# Mutating a minibinder against a DUF2442 domain-containing protein

Target, a DUF2442 domain-containing protein from Chloroflexota: MAIFIDPVAVEPRNGYRIWVRYEDGVEGELDLSHLAGEGVFKAWDDRAFFEGVHINEEGGCVSWGCPPGSDMELDVAPDTGYARLLGITRERISAMSDEDEFFAAVEQAQRARKLAVNA

Starting binder, 74 residues: GKDLSLKRLYRLGILYRSLVGSEEELKEKIEKFLKEKYGDKEKFTVEVKRKSPDAIQIQIRDENGKVVLNVVII

Co-folded model of the target and the binder:
Amino acid sequence: MAIFIDPVAVEPRNGYRIWVRYEDGVEGELDLSHLAGEGVFKAWDDRAFFEGVHINEEGGCVSWGCPPGSDMELDVAPDTGYARLLGITRERISAMSDEDEFFAAVEQAQRARKLAVNA
Amino acid sequence: GKDLSLKRLYRLGILYRSLVGSEEELKEKIEKFLKEKYGDKEKFTVEVKRKSPDAIQIQIRDENGKVVLNVVII
Repeated sequence: MAIFIDPVAVEPRNGYRIWVRYEDGVEGELDLSHLAGEGVFKAWDDRAFFEGVHINEEGGCVSWGCPPGSDMELDVAPDTGYARLLGITRERISAMSDEDEFFAAVEQAQRARKLAVNA
Repeated sequence: GKDLSLKRLYRLGILYRSLVGSEEELKEKIEKFLKEKYGDKEKFTVEVKRKSPDAIQIQIRDENGKVVLNVVII
């Protein structure tokens, strides 16, 4: 079952981290250093470019837009970002075999969060 | 021109997370969506390429070869 939730705010942090808030109040920092220096993400070495991160309202996602001289937009997938803020590790997501497994993990994490808040 | 957006692909479950699924499966989902939305009157070229375990590039061109979506998602 798909989980549809949009990011509503983003702020750059030191290093290759961003803070993100989703429309249901889930928020936190995403560390993207595992991509830094790789391929198109070398553009993040320009600090001003990295700090230009924003919500792309038309795309419904966290975005940097296109690096200078490129027509290739750099975006965070909304559901992957959300899952990571819920505590589903990047490594666990990468080990999943299909979308239903991913969506079930997200739903479980959402439910666990609601139970902890109510405890 | 055509108005394609990452949000629409995401909402339809077409968009694979950078870590899940295959390039061919994602390409087929996008092609199915484009056929359903625009019919056989419009032709698109869809390319999907995994750049790393954590990043996928999607490029879509219209019938004139114009790029209407070019994105790396993480």

The binder's third strand pairs with the target backbone at E73, D75 and A77, placing binder I74 in a hydrophobic pocket lined by target L32, L35, F41, W44 and V76. The binder's helices meet a largely acidic surface that includes target D6 and E99.

All structures and binding effects here are computed estimates that await experimental confirmation. Each variant is made from the running best, initially the starting design. Residues belong to the binder unless identified as the target's.

## Y10->V/Y16->F/K29->L

Predicted affinity for the Y10->V/Y16->F/K29->L variant stays about the same. Position 10 loses target P78, while positions 16 and 29 both lose target E99. The binder shifts and forms other salt bridges, K7 to target E73 and R8 to target D6, which may compensate. The starting design is retained.

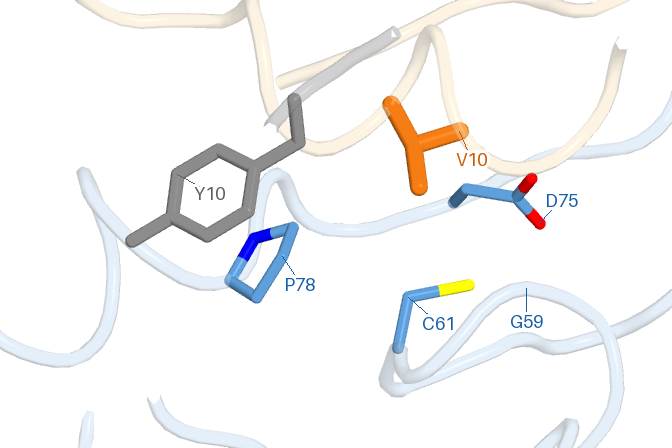
Y10->V near target C61, D75 and P78, with the old binder laid onto the new pose (old side chain gray, new orange, target residues blue). These views use one predicted model apiece and draw its polar contacts as dashes; some don't hold up in repeat predictions, and the text doesn't count them.

## R17->M/V71->K/I74->W

Think of R17->M/V71->K/I74->W as a downgrade to predicted binding. K71 forms salt bridges with target E73 and D75, but M17 loses target T80, and W74 loses target W44 and a backbone hydrogen bond to target D75. The pose shifts, possibly because tryptophan overfills the pocket. The variant is dropped.

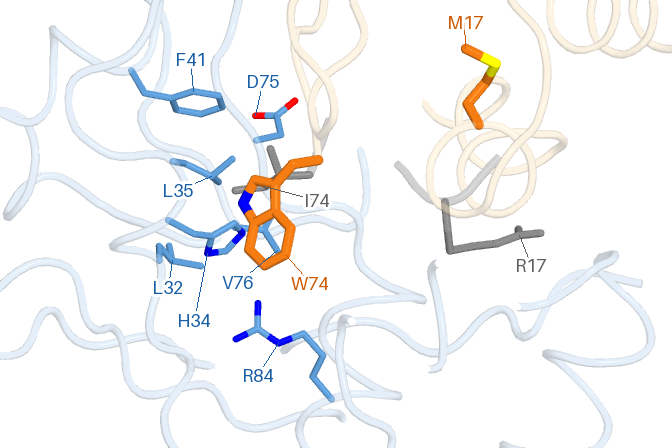
I74->W and R17->M, with target L32, L35, F41 and D75.

## R11->P/K29->R

The computed verdict on R11->P/K29->R is essentially unchanged binding. P11 still touches target F4 but cannot form the salt bridge to target D6, while R29 preserves the charge pairing with target E99. In a shifted pose, Y16 reaches target D98, perhaps offsetting the loss. Neither mutation is kept.

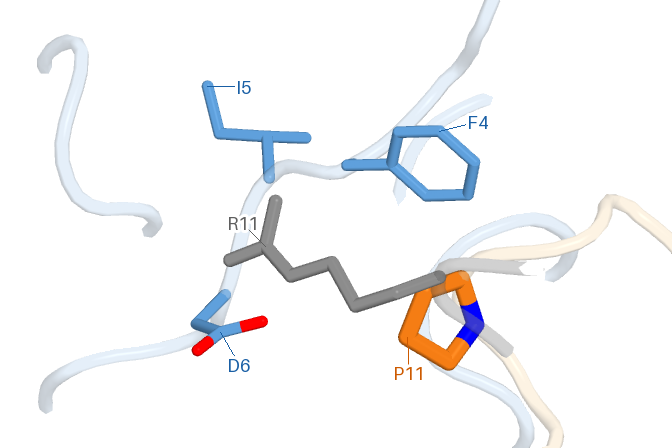
R11->P beside target F4, I5 and D6.

## L15->G/L19->Y

Under L15->G/L19->Y, the interface is expected to become stronger. Neither leucine has a steady target partner, whereas Y19 lies against target T80, R90 and I93. G15 only grazes the target, but removing its side chain may let helix 2 settle closer. Y10 and Y16 also gain hydrogen bonds, to target D75 and the target D98 backbone respectively. This becomes the running best.

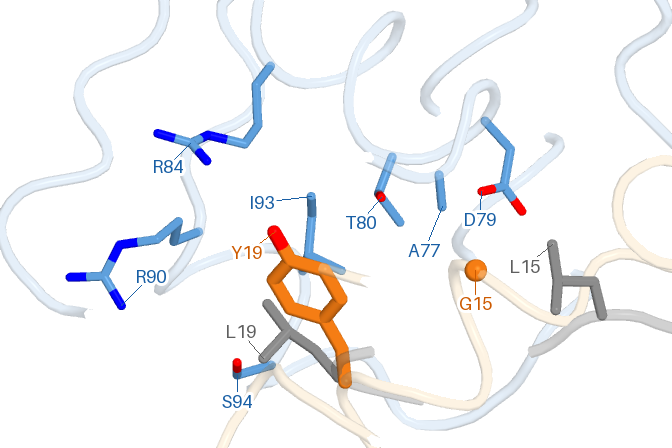
L19->Y and L15->G, with target D79, T80, R90 and I93.

## R11->F/I74->R

All told, the R11->F/I74->R variant is predicted to bind far more weakly and is discarded. It cannot be placed reliably on the target, so its contacts are unknown. Burying a charge in the hydrophobic pocket is a plausible cause, although F11 also cannot replace the salt bridge to target D6.

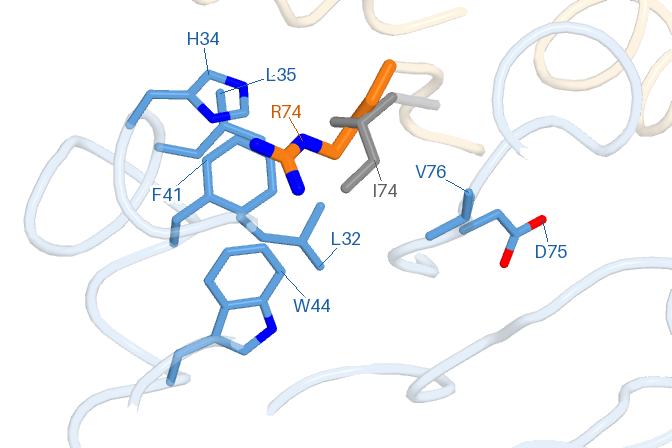
I74->R laid onto the earlier design's pose, among target L32, L35, F41 and W44.

## K7->L/R11->K/Q57->L

Relative to the running best, K7->L/R11->K/Q57->L makes the modelled interaction weaker. K11 and L57 maintain contact with target F4 and M72 respectively, but positions 7 and 11 both lose their salt bridges to target D6. That suggests charge pairing helps hold helix 1. The mutations are dropped.

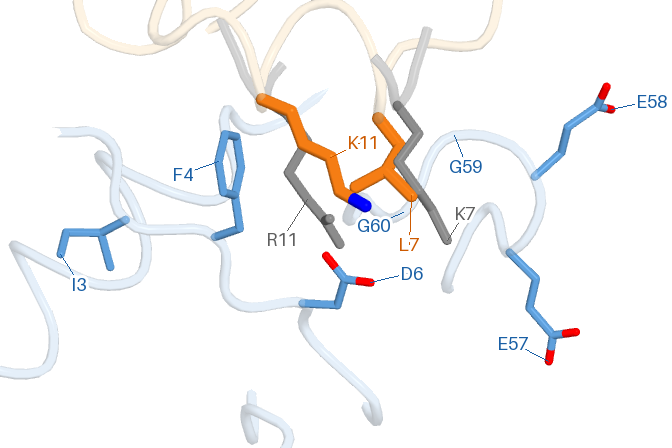
K7->L and R11->K, with target F4, D6 and G59.

## D54->W/Q57->M/V71->R

Predicted affinity for the D54->W/Q57->M/V71->R variant hardly moves. W54 trades a hydrogen bond to target H34 and a salt bridge to target R90 for packing against both. M57 stays on target M72, and R71 adds salt bridges to target E73 and D75. Gains and losses may cancel, and the running best stands.

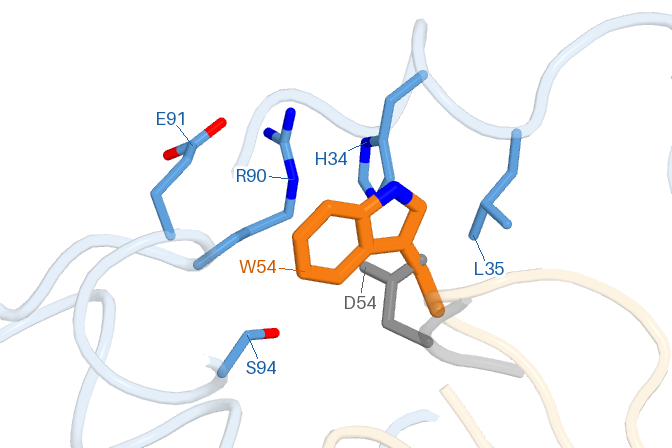
D54->W near target H34, R90 and S94.

## R11->M/V72->M

Think of R11->M/V72->M as roughly neutral for predicted binding. M11 keeps target F4 but loses target D6. M72 preserves the strand pairing and adds target F41 to its hydrophobic neighbours, suggesting room for a longer nonpolar side chain. Neither is carried forward.

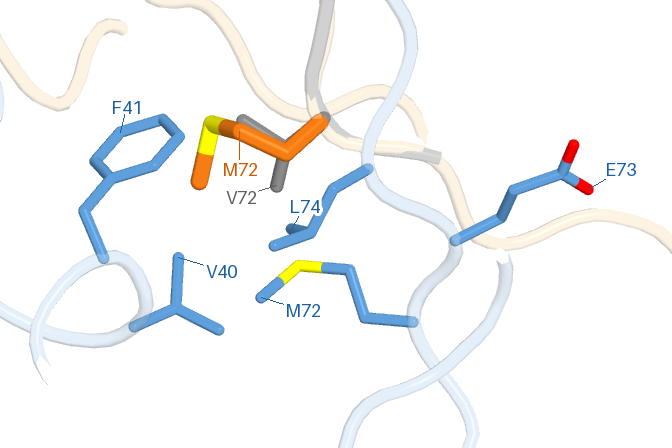
V72->M among target V40, F41, M72 and L74.

## G1->S/Y16->F

The computed verdict on G1->S/Y16->F is improved binding, and both mutations are kept. Position 1 has no steady target contact before or after. F16 gives up a hydrogen bond to the target D98 backbone but adds target M96 to its packing with target I93, D98, E99 and F102. In this pose, the partly hydrophobic patch may prefer a ring without a hydroxyl, though the two mutations are not tested separately.

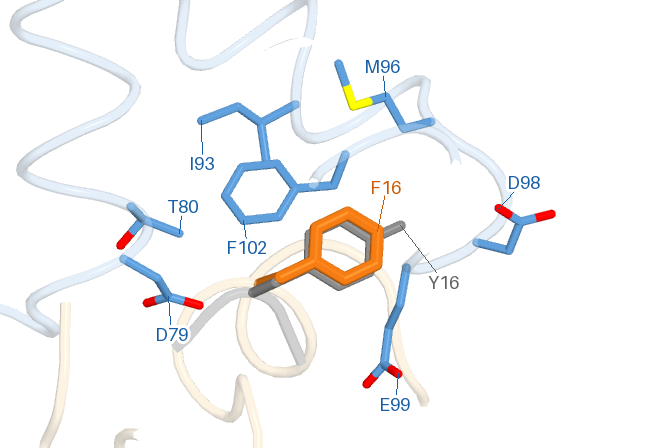
Y16->F among target I93, M96, D98 and F102.

## Y10->V/F16->R/K37->E

Under Y10->V/F16->R/K37->E, the modelled interface becomes weaker. V10 loses the hydrogen bond to target D75 and most of the tyrosine's packing. R16 leaves the patch around target I93 for salt bridges with target D6 and D79, which apparently do not repay the two lost rings. Position 37 stays off the interface. The variant is set aside.

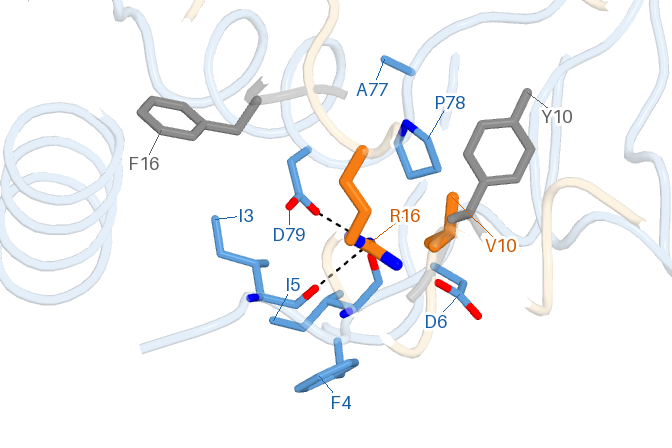
F16->R and Y10->V near target D6, P78 and D79, with the old binder laid onto the new pose.

## L4->E/V71->L

All told, the L4->E/V71->L variant is predicted to bind more weakly and is not kept. L4 has no steady partner, but E4 brings a negative charge close to target E58. Repulsion could explain why nearby K7 loses target D6 and E58. Meanwhile, L71 retains target E73 but loses target D75.

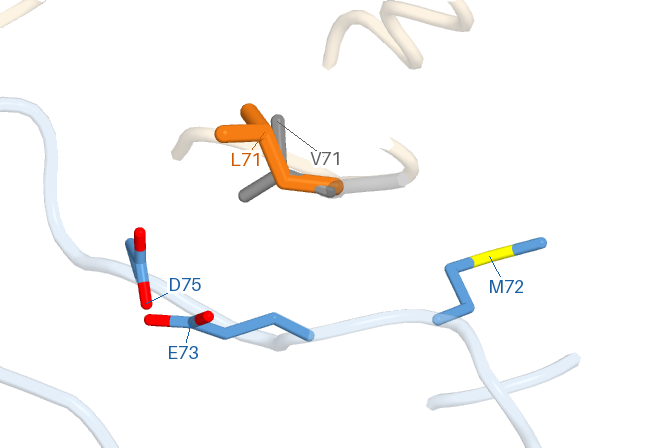
V71->L beside target M72, E73 and D75.

## Y10->I/Y19->D/D54->S

Relative to the running best, Y10->I/Y19->D/D54->S weakens the predicted interaction. I10 holds none of the tyrosine's contacts, D19 keeps only target I93, and S54 loses the bonds to target H34 and R90. The pose shifts, and with three sites disturbed, no single cause can be assigned. The variant is dropped.

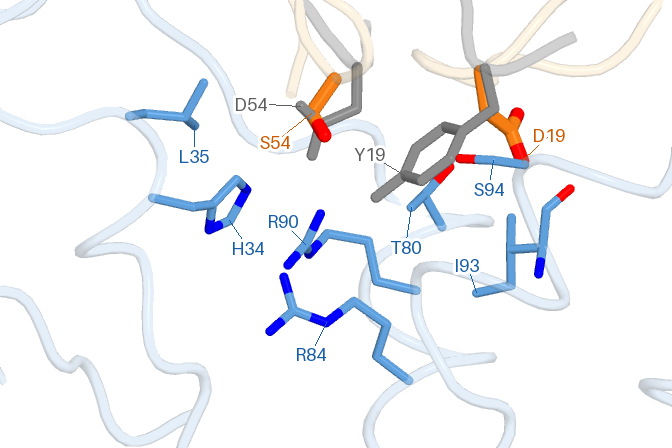
Y19->D and D54->S, with target H34, T80, R90 and I93.

## R17->K/I74->Y

Predicted affinity for the R17->K/I74->Y variant goes down sharply, so it is discarded. K17 touches target E99 without the former salt bridge. Y74 keeps its backbone hydrogen bonds but loses target L32 and reaches target W64 and L74. The ring may fit the pocket poorly, although the contacts alone do not explain so large a drop.

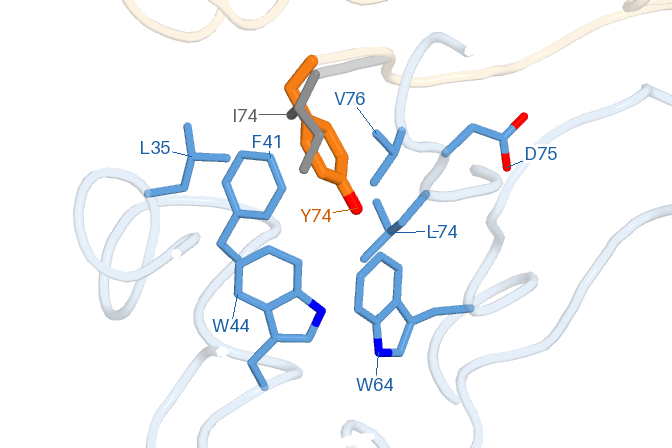
I74->Y among target L35, F41, W44 and W64.

## R17->Y/Y19->L/V71->L

Think of R17->Y/Y19->L/V71->L as an upgrade to predicted binding, and the new running best. Y17 replaces the salt bridge to target E99 with a hydrogen bond. L19 keeps target R90 and I93 but releases target T80, which now hydrogen-bonds to the I74 backbone. L71 again touches only target E73. A subtly better fit is possible, but the contacts single out no mutation.

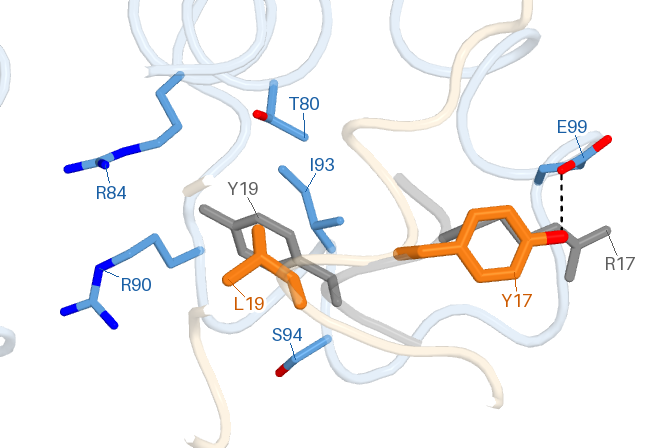
Y19->L and R17->Y, with target T80, R90, I93 and E99.

## A55->F/N70->W

The computed verdict on A55->F/N70->W is little change in binding. F55 keeps target F41 and adds target E38. W70 loses the hydrogen bonds to target D71 but preserves backbone pairing with target E73, which may be why its bulk is tolerated. Neither is adopted.

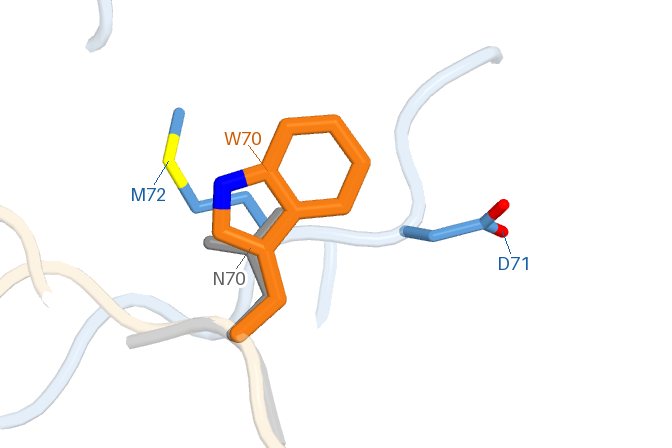
N70->W beside target D71 and M72.

## G13->V/K29->R/L71->V

Under G13->V/K29->R/L71->V, the interface is expected to become weaker. R29 loses the salt bridge to target E99, and V71 only brushes target E73. Arginine holds that bridge in an earlier variant, so replacing the flexible loop glycine at the interface edge may be the disturbance. Consistent with this, nearby G15 and Y17 lose hydrogen bonds to the target. The running best stands.

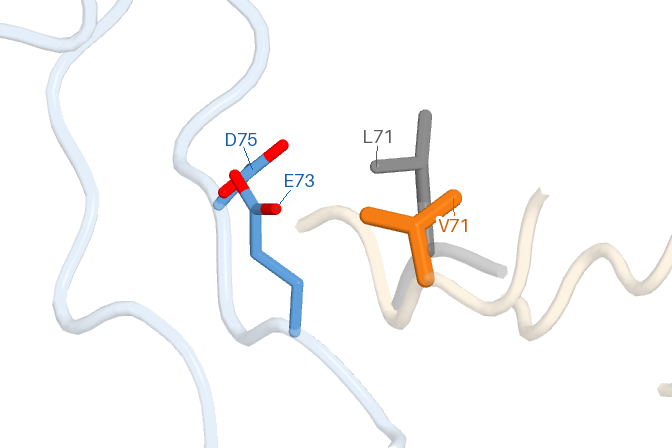
L71->V beside target E73 and D75.

## L6->K/Y17->K

All told, the L6->K/Y17->K variant is predicted to bind about as strongly as the running best. K6 stays against target G59 and adds salt bridges to target E73 and D75, while K17 loses target E99. These effects may balance, and neither mutation is kept.

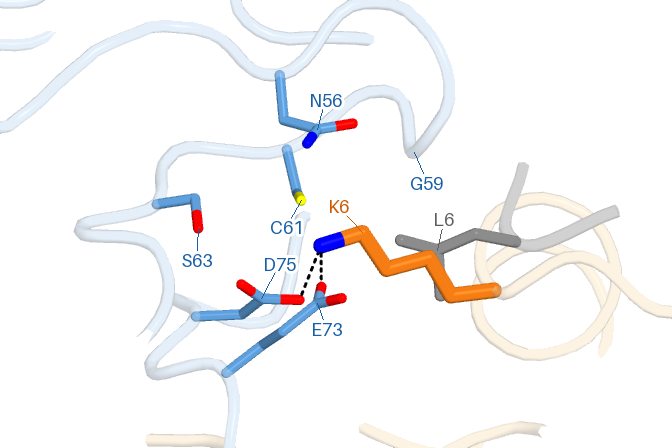
L6->K near target G59, E73 and D75.

## G15->S/F16->Y/Y17->D

Relative to the running best, G15->S/F16->Y/Y17->D makes the computed interaction weaker. S15 touches target T80 but loses the backbone hydrogen bond to target D79, and D17 puts a like charge beside target E99. These seem likelier causes than Y16, which keeps the same packing partners. The variant is dropped.

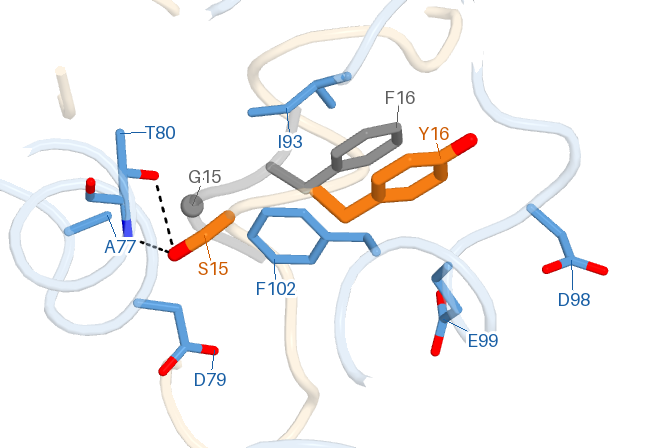
F16->Y and G15->S, with target D79, T80, I93 and E99.

## The resulting design

The overall best carries G1->S/L15->G/Y16->F/R17->Y/V71->L, with position 19 back at its original leucine. Its predicted binding is far better than that of the starting design.

Final sequence: SKDLSLKRLYRLGIGFYSLVGSEEELKEKIEKFLKEKYGDKEKFTVEVKRKSPDAIQIQIRDENGKVVLNLVII

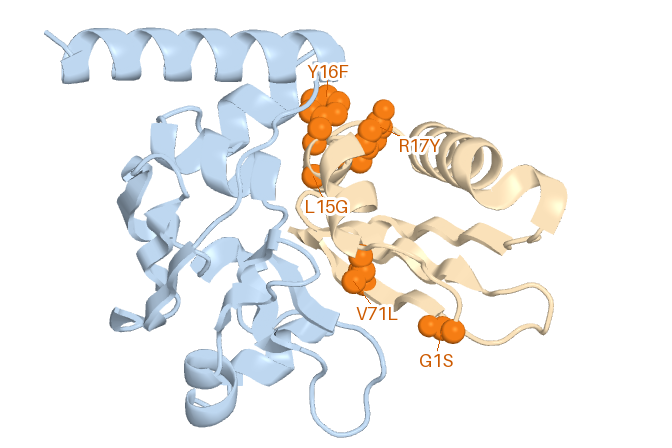
The final complex, with the target pale blue, the binder pale orange and side chains that differ from the start as orange spheres.

## What this target wants from a binder

The predictions favor a terminal strand paired to the target through positions 70, 72 and 74, with a nonpolar side chain at 72 and isoleucine in the pocket at 74. On helix 2, they favor glycine at 15, phenylalanine at 16, a hydrogen-bond donor for target E99 at 17, and a hydrophobic residue against target I93 at 19. On helix 1, they favor tyrosine at 10 and a positive charge near target D6, supplied by K7 and R11.

The clearest things to avoid are arginine or a large ring at 74 and acidic residues beside target E58 or E99. Extra salt bridges to target E73 and D75 bring no net predicted gain in the variants that have them. Because every variant combines mutations, these preferences for individual positions remain inferences.